# A nanobody against a flavin reductase-like protein

The target was a flavin reductase-like domain-containing protein from a Planctomycetaceae bacterium, possibly just one domain of it. The site was mostly helical, with adjoining loops, and mixed charged side chains with exposed hydrophobic ones. All structures and effects on binding here were computed, and none was measured.

Target sequence: MPIDHEPIDRVFKMTDREVWIVTAGHPARRGGLLATWVMQASIDRQSPVVLVGIAPNHFTRELVDETGAFAAHLLRPDQIDLAIKFALFSGRQMDKLAGLDLSEKETGSPVIHDTLCWLDCRVFARLDAGDRVFFWADVVRGEKRDDSRPLTEWQVMSHADDQTRAQLLADRQSDVKQQRPKGRAWRDNLPVFLTP

Starting nanobody (124 residues): EVQLVESGGGLVQPGGSLRLSCAASGRTDGDNPMGWYRQAPGKGRELVAGIYGSGIPYGYADSVKGRFTISRDNAKNTLYLQMNSLRPEDTAVYYCAFFAPDPSVYGFGFDFYWGQGTLVTVSS

Here is the predicted structure of the unmutated complex.
């Protein structure tokens, strides 16, 4: 059955999402990326949980697997350049955290102090879903540092110059090509415990 | 394809007002985000204001907050910029932008469509 994509595309374009910087690793081997697939995944206040989806080909996914932890940050609206830095470049090729005011909290994950807020997170569950690896993590520490509203995807895209927008598109197209066969293979071979 | 035609620019004295319009045609029956950008001589193009398909603004440049208002009329496929209390530093070519999805990806994989621009000159 062919899918009529245009109405679906309209639904996905209606929403604007906060952008997060997800960081992982330790001082000798660290990185991060800009993400929008960070979700509060619990309602029980005694057990705060977040879910993050990270593409398997991204360096940050490898770091989260190595350490079992990450930090997640919301950005202020005036931090567009920081967001673009984490959206564009692979941590394999540069230390994106260099020069930032960092600390380690409970998990050892690098926390960027000059952000709207941060959550220090310890992974307790993982699912490789082909085109994404999903991590459930306990939030073990957190701090809100500013009262502003979070920076959003649309604000980042609107302030990016033409070259940056073209590169973001090219990177996403490359990701789709790399990830599509993994997603298809996962769907074709779903583990029995994921079926009714 | 999308076509965008700006109008409403001109010469105005400091403190004056102008209203820019951008008529959109082609594949514009969506509620795509739109924006106004400007380019002063010798400078890059910068965002002035952005607006969601819903008509809710999402960003104004600090230099225009409180003076400029972005709006849209989806029934007419038209984007507006009301510019009040104009200053000489607002002198620029103003461009309308329409953000169309690239059909190969979801998310930030959008093409931008641009109008030809309309010149606003603020001088006494």
């Amino acid at each position: 059955m062919p899918i009529d994509h245009e109405p679906i595309d309209r639904v996905f374009k209606m929403t604007d999402r906060e952008v997060w910087i997800v960081t992982a690793g330790h001082p000798a081997r660290r990185g991060g990326l800009l993400a929008t697939w960070v979700m509060q995944a619990s309602i029980d206040r005694q057990s705060p949980v977040v879910l993050v989806g990270i593409a398997p080909n991204h360096f940050t996914r490898e770091l989260v697997d190595e350490t079992g932890a990450f930090a997640a940050h919301l950005l202020r609206p005036d931090q567009i350049d920081l967001a673009i830095k984490f959206a564009l470049f692979s941590g394999r090729q540069m230390d994106k955290l260099a020069g930032l005011d960092l600390s380690e909290k409970e998990t050892g994950s690098p926390v960027i102090h000059d952000t709207l807020c941060w959550l220090d997170c310890r992974v307790f569950a993982r699912l490789d879903a082909g085109d994404r690896v999903f991590f459930w993590a306990d939030v073990v520490r957190g701090e809100k540092r500013d009262d502003s509203r979070p920076l959003t995807e649309w604000q980042v895209m609107s302030h990016a110059d033409d070259q940056t927008r073209a590169q973001l598109l090219a990177d996403r197209q490359s990701d789709v090509k790399q990830q599509r066969p993994k997603g298809r293979a996962w769907r074709d071979n779903l583990p029995v415990f994921l079926t009714p | 394809e999308v076509q965008l035609v700006e109008s409403g620019g001109g010469l105005v004295q400091p403190g004056g007002s102008l209203r820019l319009s951008c008529a959109a045609s082609g594949r514009t029956d969506g509620d795509n985000p739109m924006g106004w950008y400007r380019q002063a001589p010798g400078k890059g193009r910068e965002l002035v204001a952005g607006i969601y398909g819903s008509g809710i603004p999402y960003g104004y440049a600090d230099s225009v907050k409180g003076r400029f208002t972005i709006s849209r009329d989806n029934a007419k496929n038209t984007l507006y910029l009301q510019m009040n209390s104009l200053r000489p530093e607002d002198t620029a070519v103003y461009y309308c932008a329409f953000f169309a999805p690239d059909p190969s990806v979801y998310g930030f994989g959008f093409d931008f469509y641009w109008g030809q621009g309309t010149l606003v000159t603020v001088s006494s």

Numbering runs sequentially along each chain and follows no antibody scheme. At the start, the binder's CDR1 lay by target R10 and K13, its CDR2 by target D16 and W154, and its framework by target S158. CDR3 stretched from target D9 to V176. A script chose the changes, always applying them to the best design so far.

## Round 1: F99L+G107N

Within the binder, F99L+G107N increased the predicted affinity for the target. In CDR3, F99 had rested on target W154, whereas the smaller leucine only grazed target S158. G107 had merely brushed target R172, but asparagine supplied an amide that hydrogen-bonded to target E153. Salt bridges also appeared from binder D31 to target R10 and from binder R45 to target D162. These polar gains may have outweighed the lost packing. Both changes were carried forward.

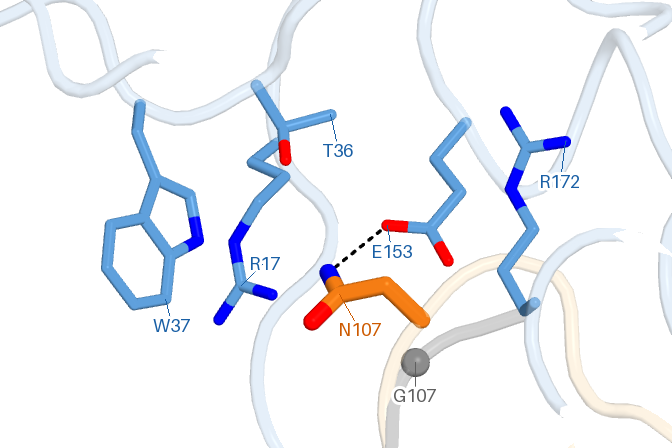
G107N near target E153 and R172, with the old side chain gray, the new one orange and target residues blue. Only one of the repeated predictions is pictured each time, with dashes for its possible hydrogen bonds; only those that persist from model to model count as bonds in the text.

## Round 2: P33G+L99F+Y106N

As for P33G+L99F+Y106N, the binder ended up with far worse predicted binding and could not be placed reliably on the target. P33 in CDR1 had lain against target W154, and position 99 had regained its original ring. Y106 in CDR3 had hydrogen-bonded to target D9 and packed against D9 and F12, a reach that asparagine probably could not match. The changes were dropped.

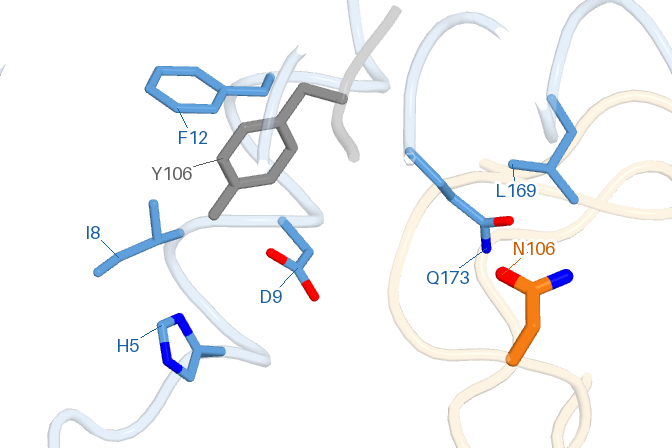
Y106N laid onto the earlier pose, near target D9 and F12.

## Round 3: L99F+Y106N

Relative to the best design so far, L99F+Y106N was predicted to bind far worse, again without a dependable pose. Keeping binder P33 therefore did not rescue the pair. Since the starting design had docked with F99, suspicion fell on the loss of the tyrosine beside target D9 and F12.

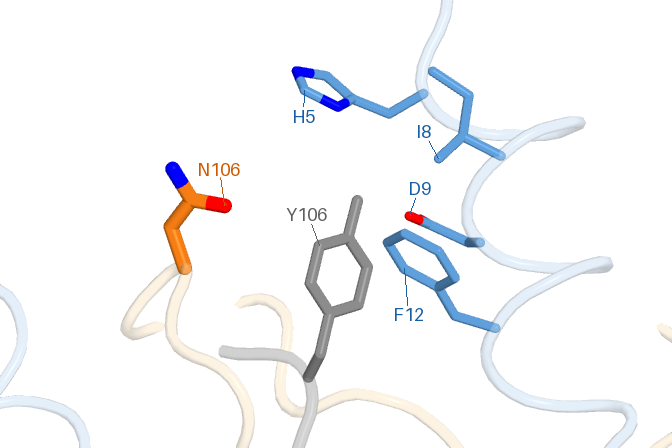
Y106N on the earlier pose, beside target H5, I8, D9 and F12.

## Round 4: F108Y+F110M

With F108Y+F110M, the computed affinity fell sharply and the docking became uncertain. In CDR3, F108 had nestled among target L34, E153, V156, M157 and R172, while F110 covered target W154 and M157. An added hydroxyl may have crowded the first site, or flexible methionine may have covered the second less well than a flat ring.

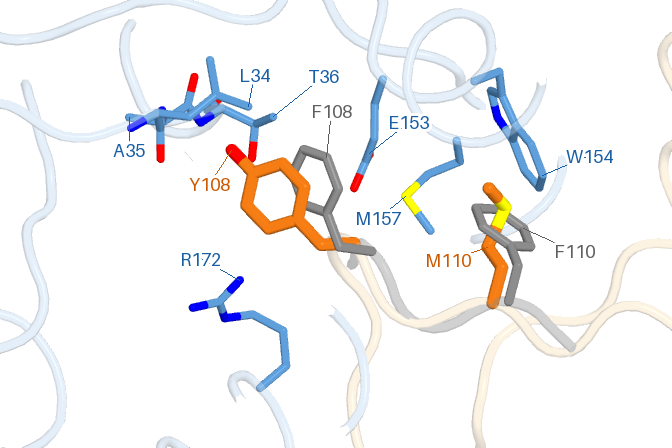
F108Y+F110M among target L34, E153, W154 and M157.

## Round 5: A100Y+Y106N+N107G

With A100Y+Y106N+N107G, the modelled binder appeared to bind far less tightly. A100 in CDR3 had made no lasting contact, and with no trustworthy pose the role of its replacement was unknown. The other changes removed the side chains that bonded to target D9 and E153, plausibly loosening the loop.

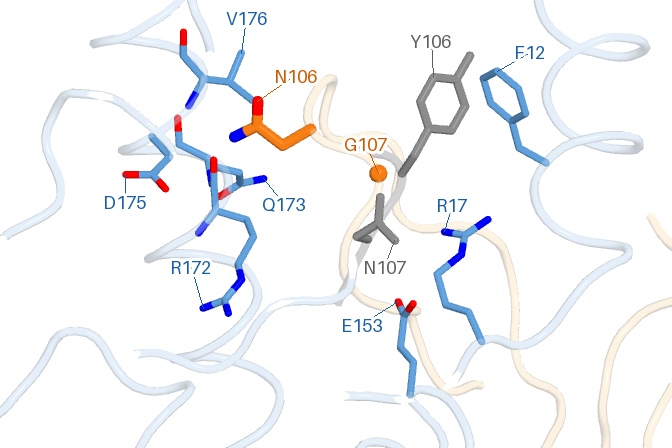
Y106N+N107G laid onto the earlier pose, near target F12, R17 and E153.

## Round 6: Y52R+F112K

According to the prediction, Y52R+F112K made the binder far worse at holding the target, leaving its position unresolved. Y52 in CDR2 had hydrogen-bonded to target D16 and leaned on target W154, and arginine might have served the acid without reproducing the ring's fit. F112 in CDR3 had packed against target R165, where lysine risked charge repulsion.

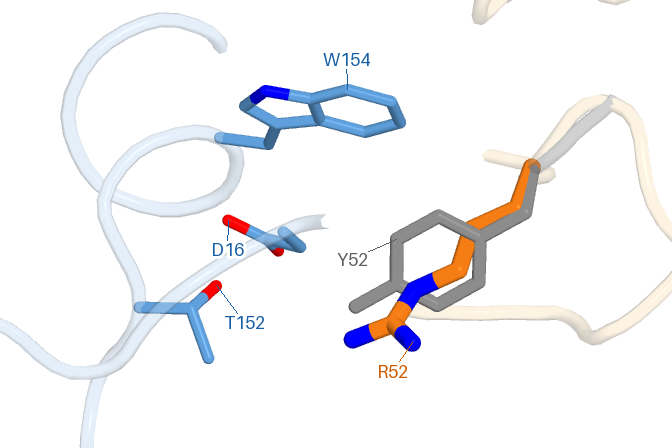
Y52R on the earlier pose, near target D16, T152 and W154.

## Round 7: S104H+F108H

Within the binder, S104H+F108H left the predicted affinity about the same. In CDR3, H104 lost serine's hydrogen bond to target Q173, though binder D102 gained one there. H108 gave up packing on target L34, V156 and M157, but lay against target R17, E153 and R172 and bonded to E153 through its side chain. Binder Y106 traded its bond to target D9 for one to H5, and binder P101 left target K13. Gains and losses seemed to cancel, and the pair was not kept.

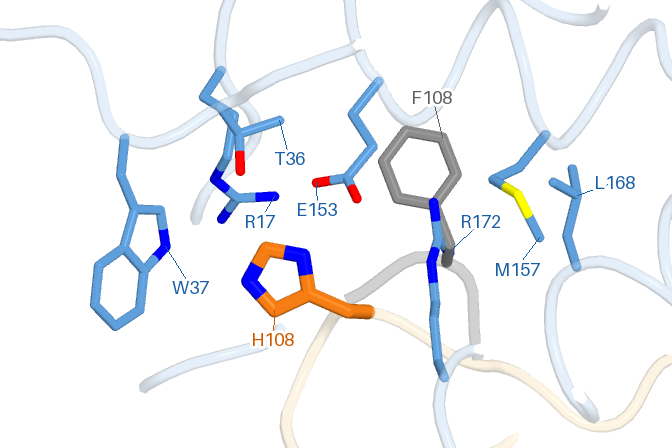
F108H near target R17, E153, M157 and R172.

## Round 8: Y106N+F110Y

As for Y106N+F110Y, the binder was expected to bind far worse, and no convincing complex emerged. The ring beside target D9 and F12 was gone, and a hydroxyl had been added to the ring covering target W154 and M157. Because other Y106N variants had already fared this way, the round said little about F110Y.

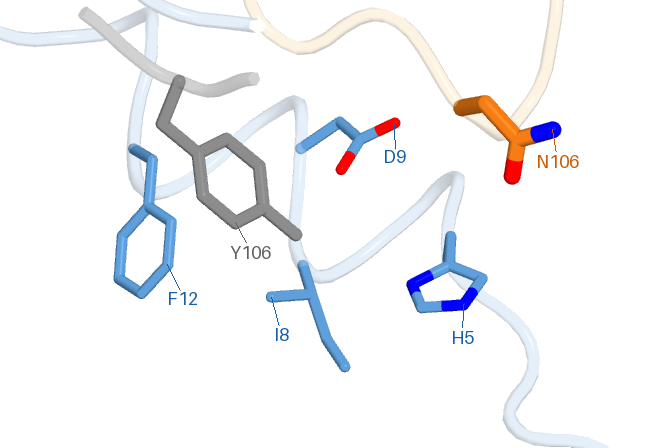
Y106N laid onto the earlier pose, by target I8, D9 and F12.

## Round 9: Y52L+D102V

Relative to the best design so far, Y52L+D102V probably bound far worse, as the prediction found no settled pose. Leucine could not keep the tyrosine's hydrogen bond to target D16. D102 in CDR3 had packed against target L169, a reasonable neighbour for valine, so position 52 seemed the likelier cause, though it was not tested alone.

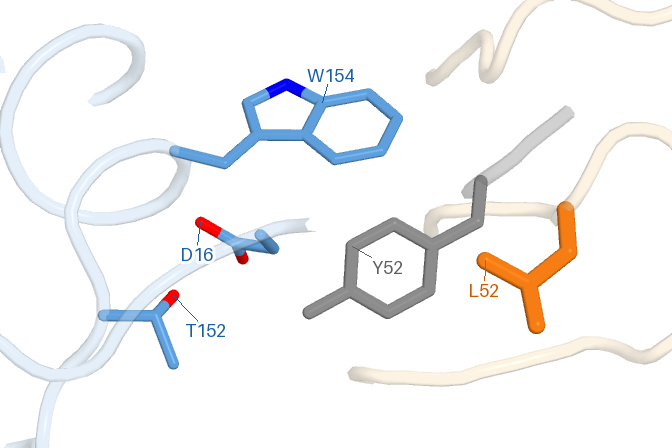
Y52L beside target D16, T152 and W154.

## Round 10: P33G+Y106N+D111Y

With P33G+Y106N+D111Y, the predicted affinity dropped steeply and the pose was unreliable. The binder lost the proline on target W154 and the tyrosine on target D9 and F12. D111 in CDR3 had only skimmed target L169, and a larger ring there did not compensate in this combination.

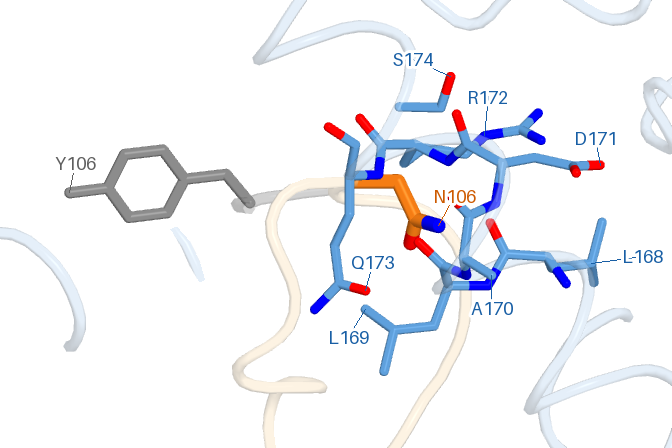
Y106N on the earlier pose, with target L169, R172 and Q173 drawn.

## Round 11: Y58K+F108V+F110Y

With Y58K+F108V+F110Y, the binder appeared far more weakly bound in the prediction, with no clear placement. Y58 in CDR2 had packed and hydrogen-bonded along target Q155 and S158. Lysine removed that ring, valine offered less bulk to the hollow by target L34 and V156, and position 110 became more polar. Any of these could have contributed.

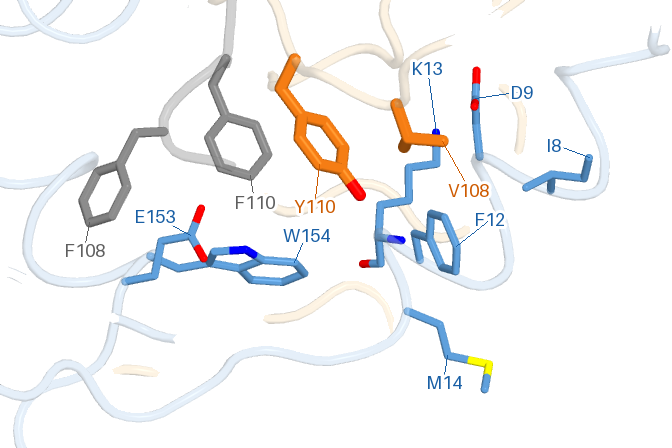
F108V+F110Y laid onto the earlier pose, with target F12, K13, E153 and W154.

## Round 12: N32D+Y106K

According to the prediction, N32D+Y106K made the binder much worse at holding the target, and its docking was doubtful. N32 in CDR1 had hydrogen-bonded to target K13. On paper, aspartate suited K13 and lysine suited target D9, but the charges may not have replaced Y106's packing on target F12.

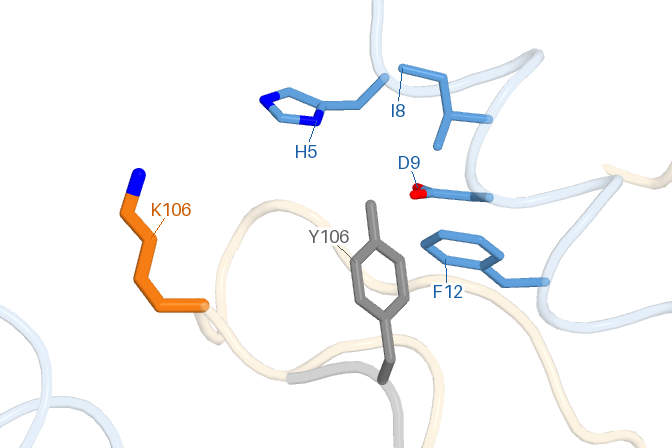
Y106K on the earlier pose, near target D9 and F12.

## Round 13: D31E+F110L

Within the binder, D31E+F110L greatly decreased the computed affinity, and no credible pose remained. Glutamate preserved the CDR1 charge that had paired with target R10, though on a longer side chain. Leucine stayed hydrophobic but lacked a flat face for target W154 and M157, suggesting that shape mattered at one position or both.

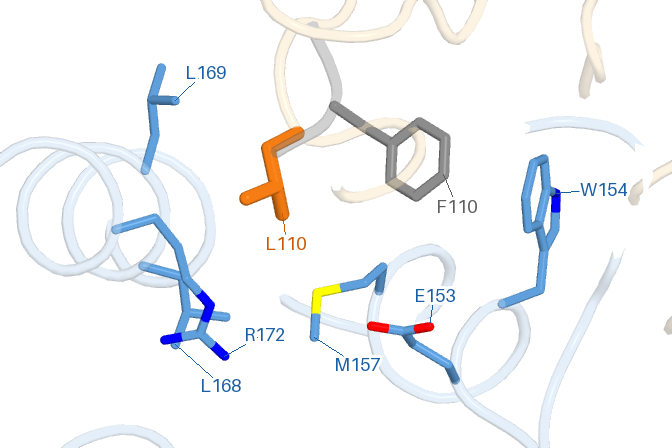
F110L near target E153, W154 and M157.

## Round 14: D31V+F108P

As for D31V+F108P, the binder ended up far worse in predicted binding and could not be docked with confidence. Valine removed the charge facing target R10. Proline removed F108's ring and constrained a backbone that had hydrogen-bonded to target E153, which may have distorted CDR3.

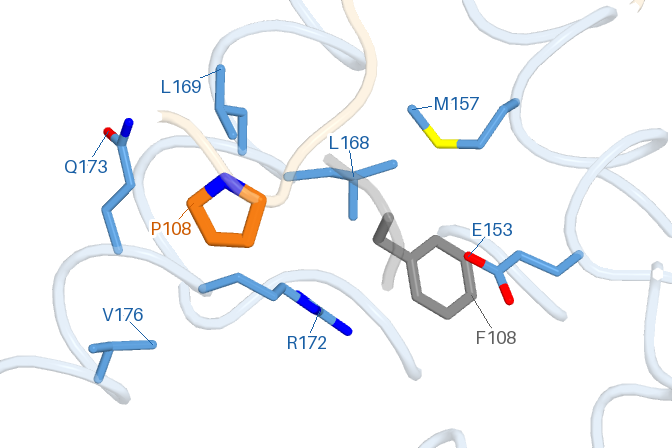
F108P laid onto the earlier pose, near target E153, M157 and R172.

## Round 15: P33G+L99F

Relative to the best design so far, P33G+L99F was predicted to bind better. F99 again packed against target W154, while G33 scarcely reached it, and binder R45 lost its salt bridge to target D162. The restored ring plausibly more than replaced the proline's contact. Round 2 had differed only by Y106N, so that change was responsible for the collapse there. P33G+L99F was carried forward.

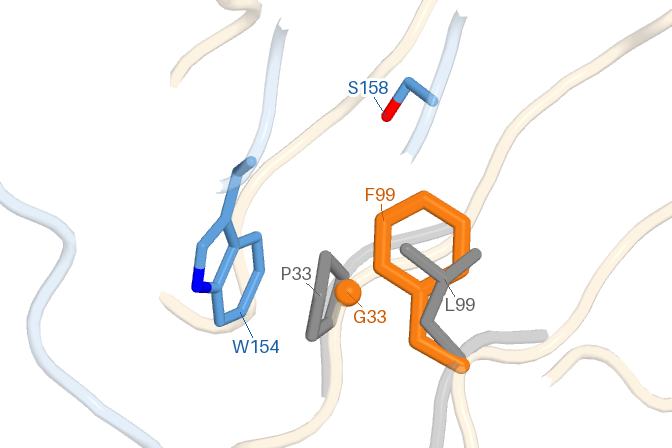
P33G+L99F beside target W154 and S158.

## Round 16: A100Y+Y106N+D111Y

With A100Y+Y106N+D111Y, the predicted affinity rose. Two CDR3 positions without steady contacts joined the interface: Y100 lay against target K13, and Y111 packed on target L169 and hydrogen-bonded to Q173. N106 left target D9 and F12, settling on target W37 and bonding through its backbone to target R17.

Binder P103 now met target D9, binder Y37 bonded to target R165, and binder R45 regained target D162. Binder D29 moved away from the like-charged target E6 and stopped packing on R10, while binder N107 lost its bond to target E153. This variant was the round 2 design plus two tyrosines, which together presumably supported a rearranged loop that accommodated N106. All three changes were kept.

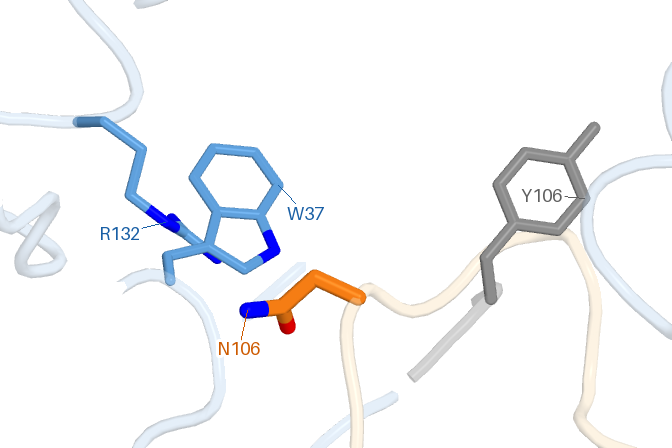
Y106N near target W37 and R132, with the old binder laid onto the new pose.

## The resulting design

The round 16 design was the best overall, predicted to bind far better than the start and with a confidently modelled interface. Its net changes were P33G+A100Y+Y106N+G107N+D111Y.

Final sequence: EVQLVESGGGLVQPGGSLRLSCAASGRTDGDNGMGWYRQAPGKGRELVAGIYGSGIPYGYADSVKGRFTISRDNAKNTLYLQMNSLRPEDTAVYYCAFFYPDPSVNNFGFYFYWGQGTLVTVSS

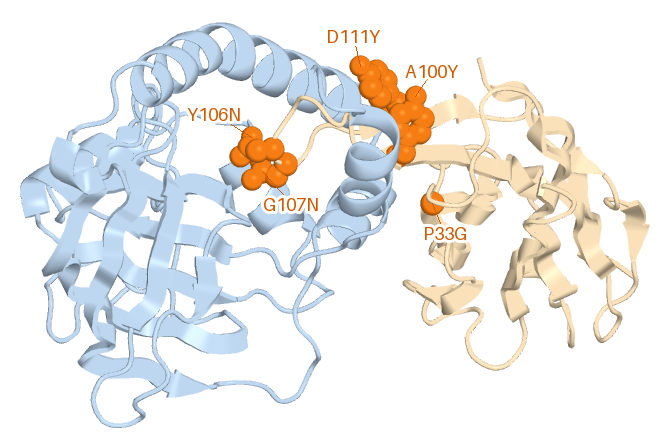
The whole final complex, with the target pale blue, the binder pale orange and side chains differing from the start as orange spheres.

## What this target wants

The predictions favored aromatic cover around target W154 and M157, supplied by binder Y52, Y58, F99 and F110, with the tyrosines also bonding to target D16 and S158. They favored a ring at binder 108, where phenylalanine filled the hollow by target L34 and V156 and histidine was tolerated alongside S104H.

Around that core, the favored design placed acidic D29 and D31 toward target K13 and R10, R45 toward target D162, and F112 on target R165. Its Y100 and Y111 extended the interface to target K13, L169 and Q173, while its N107 bonded to target T36.

The predictions argued against replacing binder Y52 or F110, or putting valine or proline at 108, although these were only tried in combinations. They also argued against removing binder Y106 without other support: asparagine there was favored only with G33, F99, Y100 and Y111 all present.